Mutating an antibody Fv against a Streptomyces single-stranded DNA-binding protein

The target, a Streptomyces single-stranded DNA-binding protein, had this sequence: MNDTLVTIVGNVATGVEYRETPAGGMARFRFAVTARRWDRERSAWADGHTSFYTVNAWRQLGANLAASVAVGEPLVVHGRLRVREEPADGRDGPRRTFVDIEAVAAGHDLTRGTAAFRRGGGKRQSEHLVTERRSEGSSPAPEPVPT

The starting heavy and light variable domains were: VH: QVQLQESGAELVRPGASVKLSCKASGYSFTSRSINWVKQRPGQGLEWIGNINSSYGRTNYNQKFKDKATLTVDKSSNTAYIQLSSPTSEDSAVYYCTRDGFDITYWGQGTTLTVSA VL: DIQLTQSPALMSASPGEKVTMTCSASSSVNVVYWYQQKPRSSPKPWIYLASQLASGVPARFSGSGSGTSYSLTISSMEAEDAATYYCQQYKSRRATFGGGTKLELK

Co-folded model of the target and the binder:
Amino acid sequence: MNDTLVTIVGNVATGVEYRETPAGGMARFRFAVTARRWDRERSAWADGHTSFYTVNAWRQLGANLAASVAVGEPLVVHGRLRVREEPADGRDGPRRTFVDIEAVAAGHDLTRGTAAFRRGGGKRQSEHLVTERRSEGSSPAPEPVPT
Amino acid sequence: QVQLQESGAELVRPGASVKLSCKASGYSFTSRSINWVKQRPGQGLEWIGNINSSYGRTNYNQKFKDKATLTVDKSSNTAYIQLSSPTSEDSAVYYCTRDGFDITYWGQGTTLTVSA
Amino acid sequence: DIQLTQSPALMSASPGEKVTMTCSASSSVNVVYWYQQKPRSSPKPWIYLASQLASGVPARFSGSGSGTSYSLTISSMEAEDAATYYCQQYKSRRATFGGGTKLELK
Repeated sequence: MNDTLVTIVGNVATGVEYRETPAGGMARFRFAVTARRWDRERSAWADGHTSFYTVNAWRQLGANLAASVAVGEPLVVHGRLRVREEPADGRDGPRRTFVDIEAVAAGHDLTRGTAAFRRGGGKRQSEHLVTERRSEGSSPAPEPVPT
Repeated sequence: QVQLQESGAELVRPGASVKLSCKASGYSFTSRSINWVKQRPGQGLEWIGNINSSYGRTNYNQKFKDKATLTVDKSSNTAYIQLSSPTSEDSAVYYCTRDGFDITYWGQGTTLTVSA
Repeated sequence: DIQLTQSPALMSASPGEKVTMTCSASSSVNVVYWYQQKPRSSPKPWIYLASQLASGVPARFSGSGSGTSYSLTISSMEAEDAATYYCQQYKSRRATFGGGTKLELK
């Protein structure tokens, strides 16, 4: 209802952990988002700050992410932002801020490479060469973008 | 408990193809990628490549793309590295690894010796 | 591909000394890991995400850096810290390791 929805673009920073829970399958991984900014003094793009997020994904999305992505791969992730503040060691130590994304959708960032689509489903699917139509969208034109 | 059990030491002649294995346990094999890493005696670590255990998609270090072939067998939870036309330069310890949420899990390594 | 250069290649420290080693990337990277390796053992995860200590790593270790420049620091050298330390990065589906820094007890 009062969710903060965000879209983040970056790279998988750690391996995808996937496990079954009573609430369904769950995947999680760390995700690195590095800001790019125009440096006027140098007339060039430069890397700014890198932010780390924890991405959580449930059920079929979680399973598909675990099967599809590895460390270093470029993704676009759309989801619900959660911000928590907890003691780092579970004692009265300094409080730490943790930033989670509850993923609603995710995909490979095709500005950084190509991806092969495999049709999934609610149950086990064995798809041979079922025509891979552009239901996953067209390949984007290779236009220069700031990165 | 996550474990990566690698095959035993191998001694081969130059040119004789060799295949090393890495059997995974303690997690869902198809939910992770397996990396392979080379270390020559007294030298540093070289990333060879990785393979997605679910679909078999590979990424290779350019140095190794004509030397190494990575495969998986989902039915046995085993990843493989095959080295073509080995030379003395391929004598090394070969590690398999699996990236985790916070840590990377390492096998104990397989020593390959290529001798005339 | 991104090259990681670790400096120094070899260093010594006495017990209690502060130790700092560096890992420089040829271009900006998003993720840096550090590994500790002792002779006849596989590398052990040590620091992940540039600054987070792996489980069981002593608090005297720290990691910092961003972009192209990263470091591993030991606030007070202990004998058990003598090892080779490797940095690693992942970017664009590819990984590379630095050449390593061998740290010896003086």

The site comprised the target's Asn11 to Tyr18 stretch, strand residues including Arg28 to Arg30, and a short helix at Ala66 to Ser68 leading on to Val71 and Glu73. Numbering is sequential along each chain, not by an antibody scheme. All structures and effects on binding were computed from predicted models of the interface, and none was measured. Each mutant was compared with its parent, the best design up to that point.

Heavy-chain N50T with light-chain S28T underperformed in silico. Heavy-chain position 50 made no steady contact either way. In CDR-L1, Thr28 still lay against target Asp47 but lacked the hydrogen bond of Ser28. That loss may have mattered, although neither mutation was tested alone.

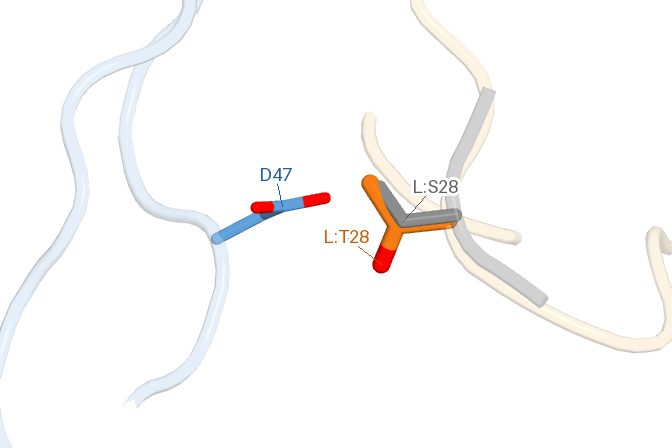
Light-chain S28T beside target Asp47, with the old side chain gray, the new one orange and target residues blue. These views use one predicted model apiece and draw its polar contacts as dashes; only those that persist from model to model count as bonds in the text.

Heavy-chain N59R with light-chain R93T was predicted to be tolerated, and the parent was kept. Unlike Asn59, Arg59 reached the target, forming a salt bridge with Glu73 and a hydrogen bond to the Ser68 backbone. In CDR-L3, Thr93 gave up the contacts of Arg93 with target Glu73 and Thr114, while the salt bridge from heavy-chain Asp102 to target Arg30 disappeared. Gains and losses may have cancelled.

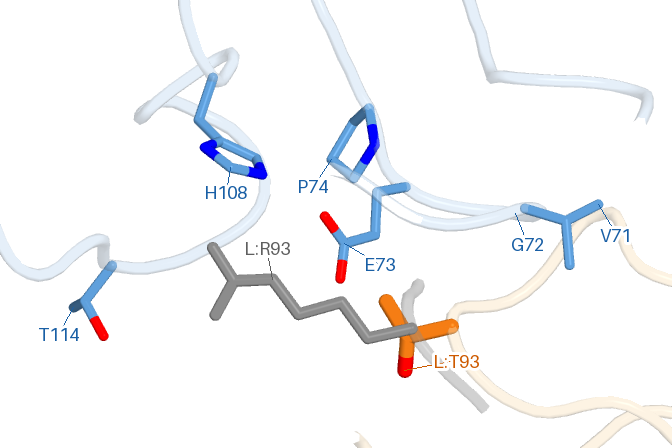
Light-chain R93T with target Val71 to Pro74, His108 and Thr114.

With heavy-chain Y55T, the modelled interface deteriorated. The CDR-H2 tyrosine had rested against target Ala67 and Arg118, whereas threonine only grazed Ala67, and the pose shifted. A short, branched side chain probably could not replace the broad face of the ring.

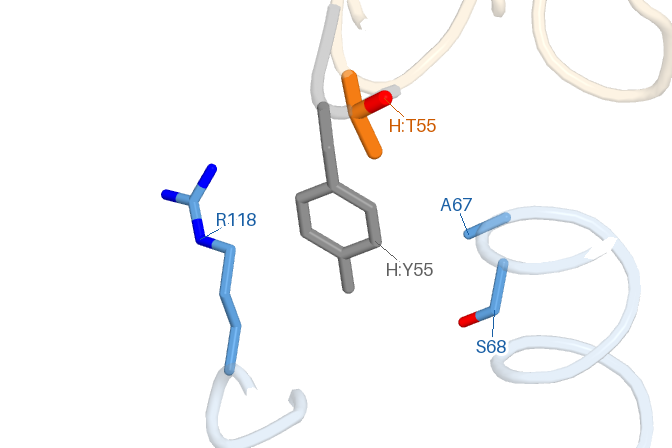
Heavy-chain Y55T with target Ala67, Ser68 and Arg118.

Light-chain N30Q/S92H came out level with the parent in the prediction and was not retained. The longer Gln30 kept the hydrogen bond to target Thr34 and added one to Asn11. His92 merely brushed target Arg112, as serine had brushed Gly72. The extra contacts brought no evident benefit.

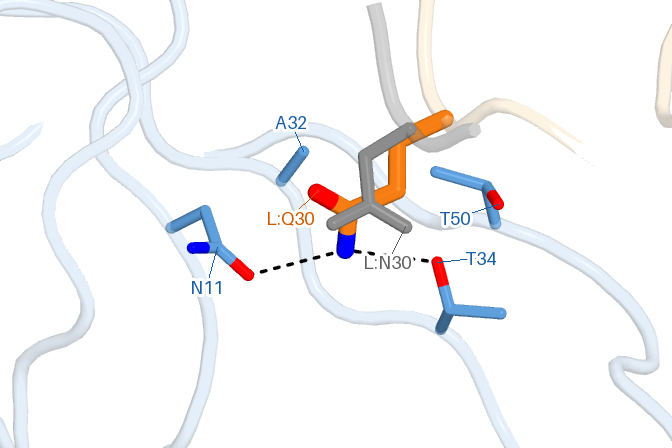
Light-chain N30Q with target Asn11, Ala32, Thr34 and Thr50.

Heavy-chain F101T with light-chain R93H was less likely to bind, by the model. In CDR-H3, Phe101 had packed against target Glu17, Arg28, Phe29, Arg30 and Thr54, but threonine kept only a backbone hydrogen bond to Glu17. Light-chain His93 stayed against target Glu73 and lost the bond to Thr114.

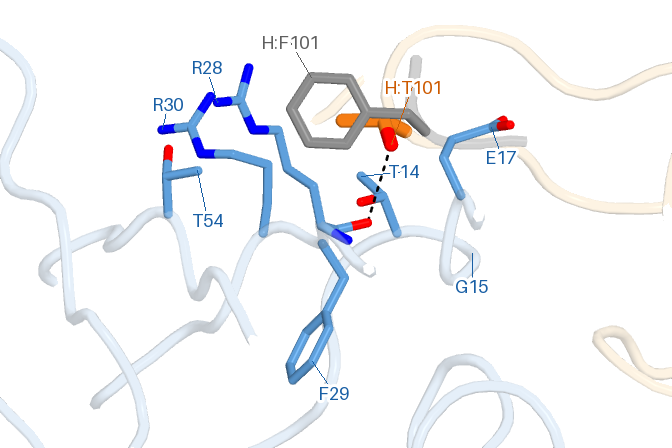
Heavy-chain F101T, from the double mutant, with target Glu17, Arg28 to Arg30 and Thr54.

Heavy-chain F101T alone was also predicted to be damaging, so this mutation needed no partner to set the design back. The same packing vanished, and in both mutants the neighbouring Asp102 lost its salt bridge to target Arg30. The ring probably covered the nonpolar stems of the target's charged side chains and steadied its own loop.

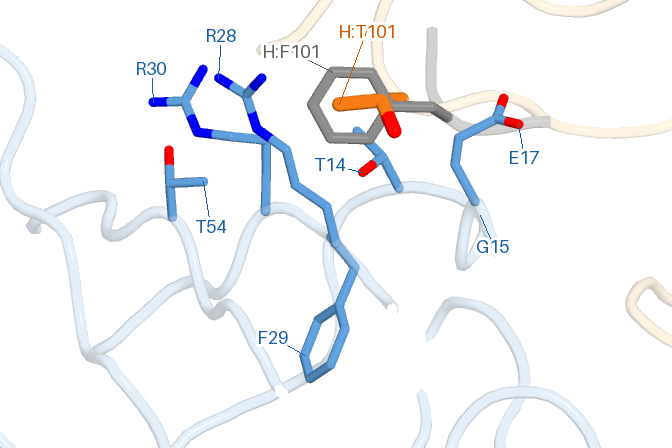
Heavy-chain F101T, as a single mutation, with target Glu17, Arg28 to Arg30 and Thr54.

Heavy-chain Y55R/G100A came out behind in the prediction. The mutant could not be placed reliably, so its contacts were unknown. Arg55 might have been repelled by target Arg118, or the methyl of Ala100 might have disturbed the backbone hydrogen bond between Gly100 and target Gly15. The two possibilities could not be separated.

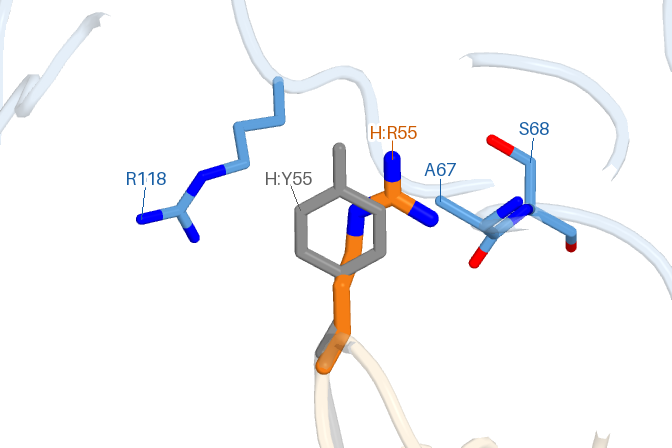
Heavy-chain Y55R, laid onto the parent's pose, with target Ala67, Ser68 and Arg118.

Heavy-chain D99N improved the modelled interface and became the parent. Both side chains lay against target Val71, but the pose shifted, and heavy-chain Phe29 gained a backbone hydrogen bond with target Tyr18 and packing against Tyr18 and Arg19. A neutral amide plausibly cost less than a carboxylate to bury beside valine.

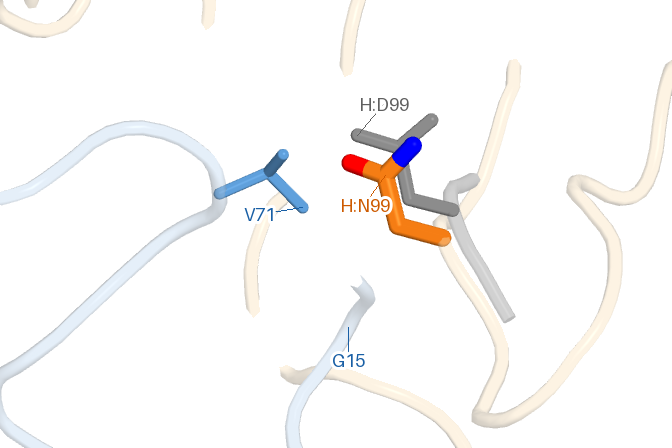
Heavy-chain D99N with target Gly15 and Val71.

Heavy-chain Y55F with light-chain R93Y made no clear difference in silico and was set aside. Phe55 preserved the packing on target Ala67 and Arg118, suggesting that the ring mattered more than the hydroxyl. Light-chain Tyr93 settled on target Pro74 in place of arginine's contacts with Glu73 and Thr114. Heavy-chain Asp102 again lost its salt bridge, this time with no net penalty.

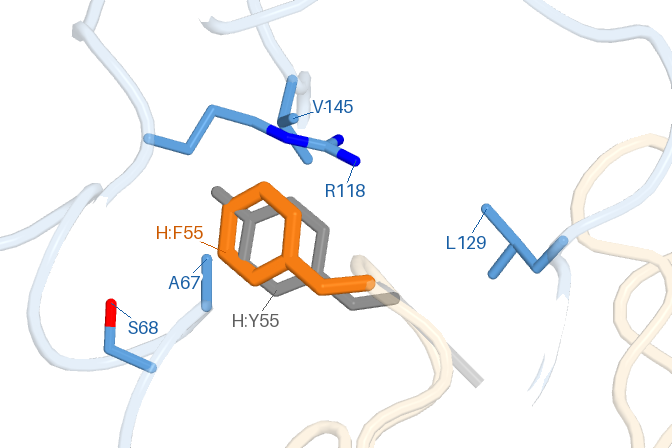
Heavy-chain Y55F with target Ala67, Ser68 and Arg118.

Heavy-chain F101E was predicted to be severely damaging. No dependable pose emerged. Glutamate removed the ring and would have brought a negative charge close to target Glu17. Despite the nearby Arg28 and Arg30, this patch seemed to need nonpolar bulk, as the threonine mutants had also suggested.

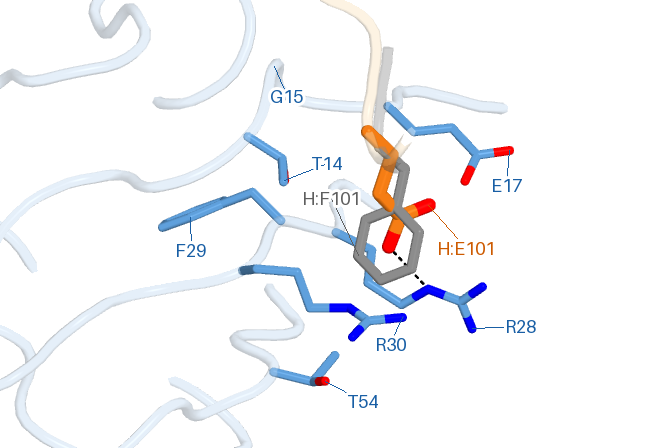
Heavy-chain F101E with target Glu17, Arg28 to Arg30 and Thr54.

Heavy-chain T58S was neutral in the prediction, leaving the parent in place. Neither side chain at this CDR-H2 position touched the target consistently. The pose moved and heavy-chain Phe29 lost its contact with target Arg19, without apparent cost.

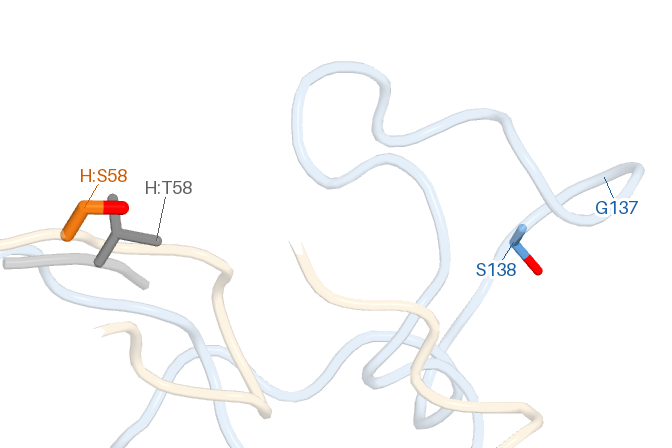
Heavy-chain T58S with target Gly137 and Ser138.

Light-chain N30M was about as likely to bind as the parent, by the model, and was not carried forward. Methionine gave up the hydrogen bond to target Thr34, stayed against Asn11 and added packing on Ala32. Together with the glutamine mutant, this suggested that the position accepted either polar or nonpolar contact.

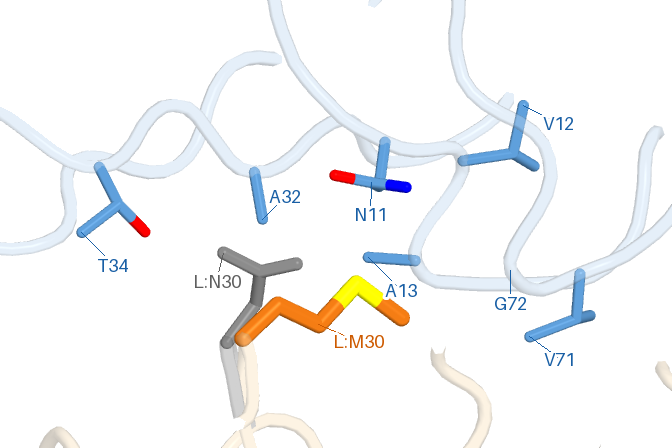
Light-chain N30M with target Asn11, Ala32 and Thr34.

Light-chain Y90F/S92D outperformed the parent in silico and replaced it. Phe90 packed on target Val71 as tyrosine had. Whereas Ser92 had scarcely reached target Gly72, Asp92 formed a salt bridge with Arg112 and backbone hydrogen bonds with Gly72 and Glu73. Light-chain Asn30 and Gln52 also gained hydrogen bonds to target Asn11 and Arg30, respectively, while a few other contacts lapsed. The new charge pair was an attractive explanation, but neither mutation was isolated.

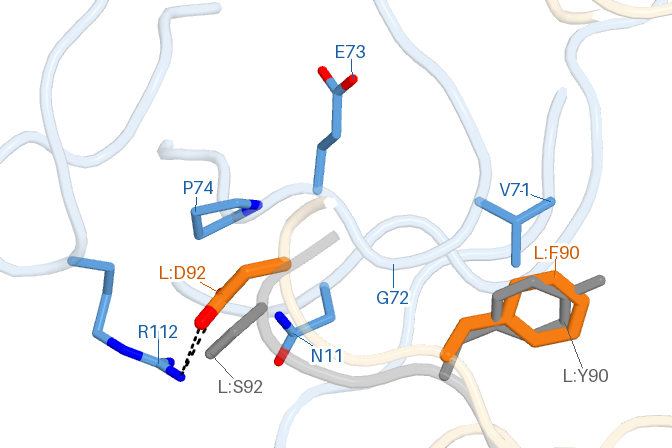
Light-chain Y90F/S92D with target Asn11, Val71 to Pro74 and Arg112.

Heavy-chain S54K with light-chain Y33F fell behind in the prediction. Heavy-chain Lys54 lay against target Ala67, as serine had. Light-chain Phe33 touched target Thr14 but could not supply the tyrosine's hydrogen bond to the Ala13 backbone. The pose shifted, and the bonds recently gained to target Asn11, Arg30 and Glu73 were lost. The missing hydroxyl was a plausible cause, though the lysine could have contributed.

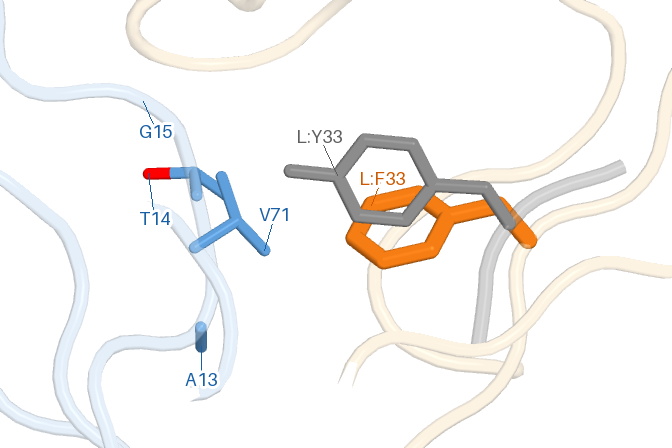
Light-chain Y33F with target Ala13, Thr14, Gly15 and Val71.

Heavy-chain R32N with light-chain R93G was predicted to be advantageous, and both mutations were kept. In this parent, Arg32 of CDR-H1 only packed on target Ala67, and Asn32 restored a hydrogen bond to the Val16 backbone seen in the starting design. Light-chain Arg93 had by then only marginal contacts, whereas Gly93 made a backbone hydrogen bond with target Gly72, although its neighbour Asp92 lost the one to Glu73. Smaller residues may have let both loops fit the target backbone better, but their separate contributions were unresolved.

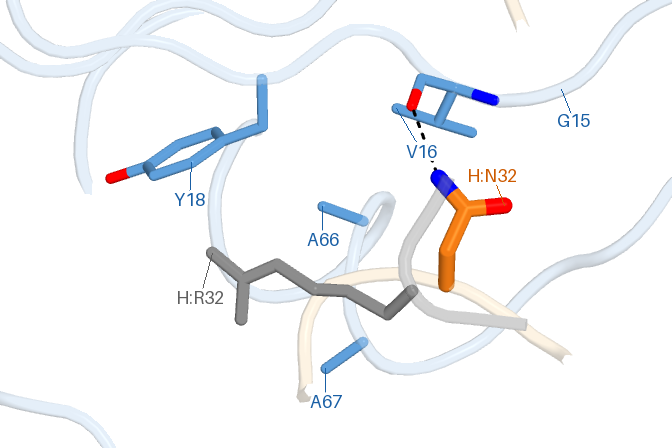
Heavy-chain R32N with target Gly15, Val16, Tyr18, Ala66 and Ala67.

This mutant was the best overall, carrying heavy-chain R32N/D99N and light-chain Y90F/S92D/R93G. It came out far ahead of the start in the prediction, with a confidently modelled interface. Its sequence was: VH: QVQLQESGAELVRPGASVKLSCKASGYSFTSNSINWVKQRPGQGLEWIGNINSSYGRTNYNQKFKDKATLTVDKSSNTAYIQLSSPTSEDSAVYYCTRNGFDITYWGQGTTLTVSA VL: DIQLTQSPALMSASPGEKVTMTCSASSSVNVVYWYQQKPRSSPKPWIYLASQLASGVPARFSGSGSGTSYSLTISSMEAEDAATYYCQQFKDGRATFGGGTKLELK

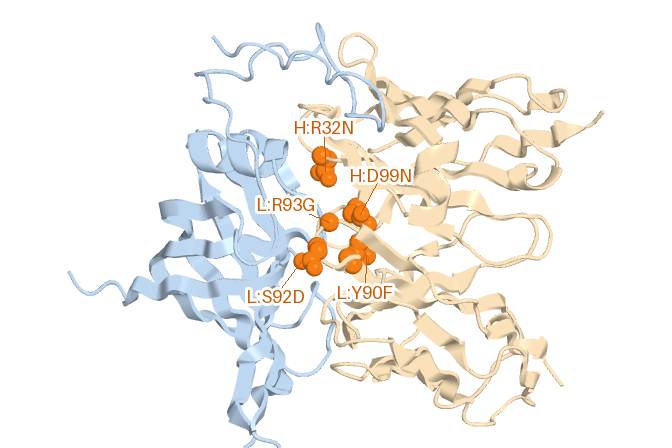
The final complex, with the target pale blue, the binder pale orange and side chains that differ from the start as orange spheres.

Taken together, the predictions favored an aromatic ring at heavy-chain 101, against target Glu17, Arg28 to Arg30 and Thr54, and another at heavy-chain 55, against Ala67 and Arg118, where tyrosine or phenylalanine served. Beside target Val71 they preferred asparagine to aspartate at heavy-chain 99. With evidence only from paired mutations, they also favored phenylalanine at light-chain 90, an aspartate at light-chain 92 facing target Arg112, glycine at light-chain 93, and asparagine at heavy-chain 32 bonding to the Val16 backbone. Light-chain 30 and heavy-chain 58 appeared permissive.

The models argued most clearly against threonine at either heavy-chain aromatic position and against glutamate at 101. More tentatively, they favored leaving heavy-chain Gly100 and light-chain Ser28 and Tyr33 intact, preserving their hydrogen bonds with target Gly15, Asp47 and Ala13, respectively.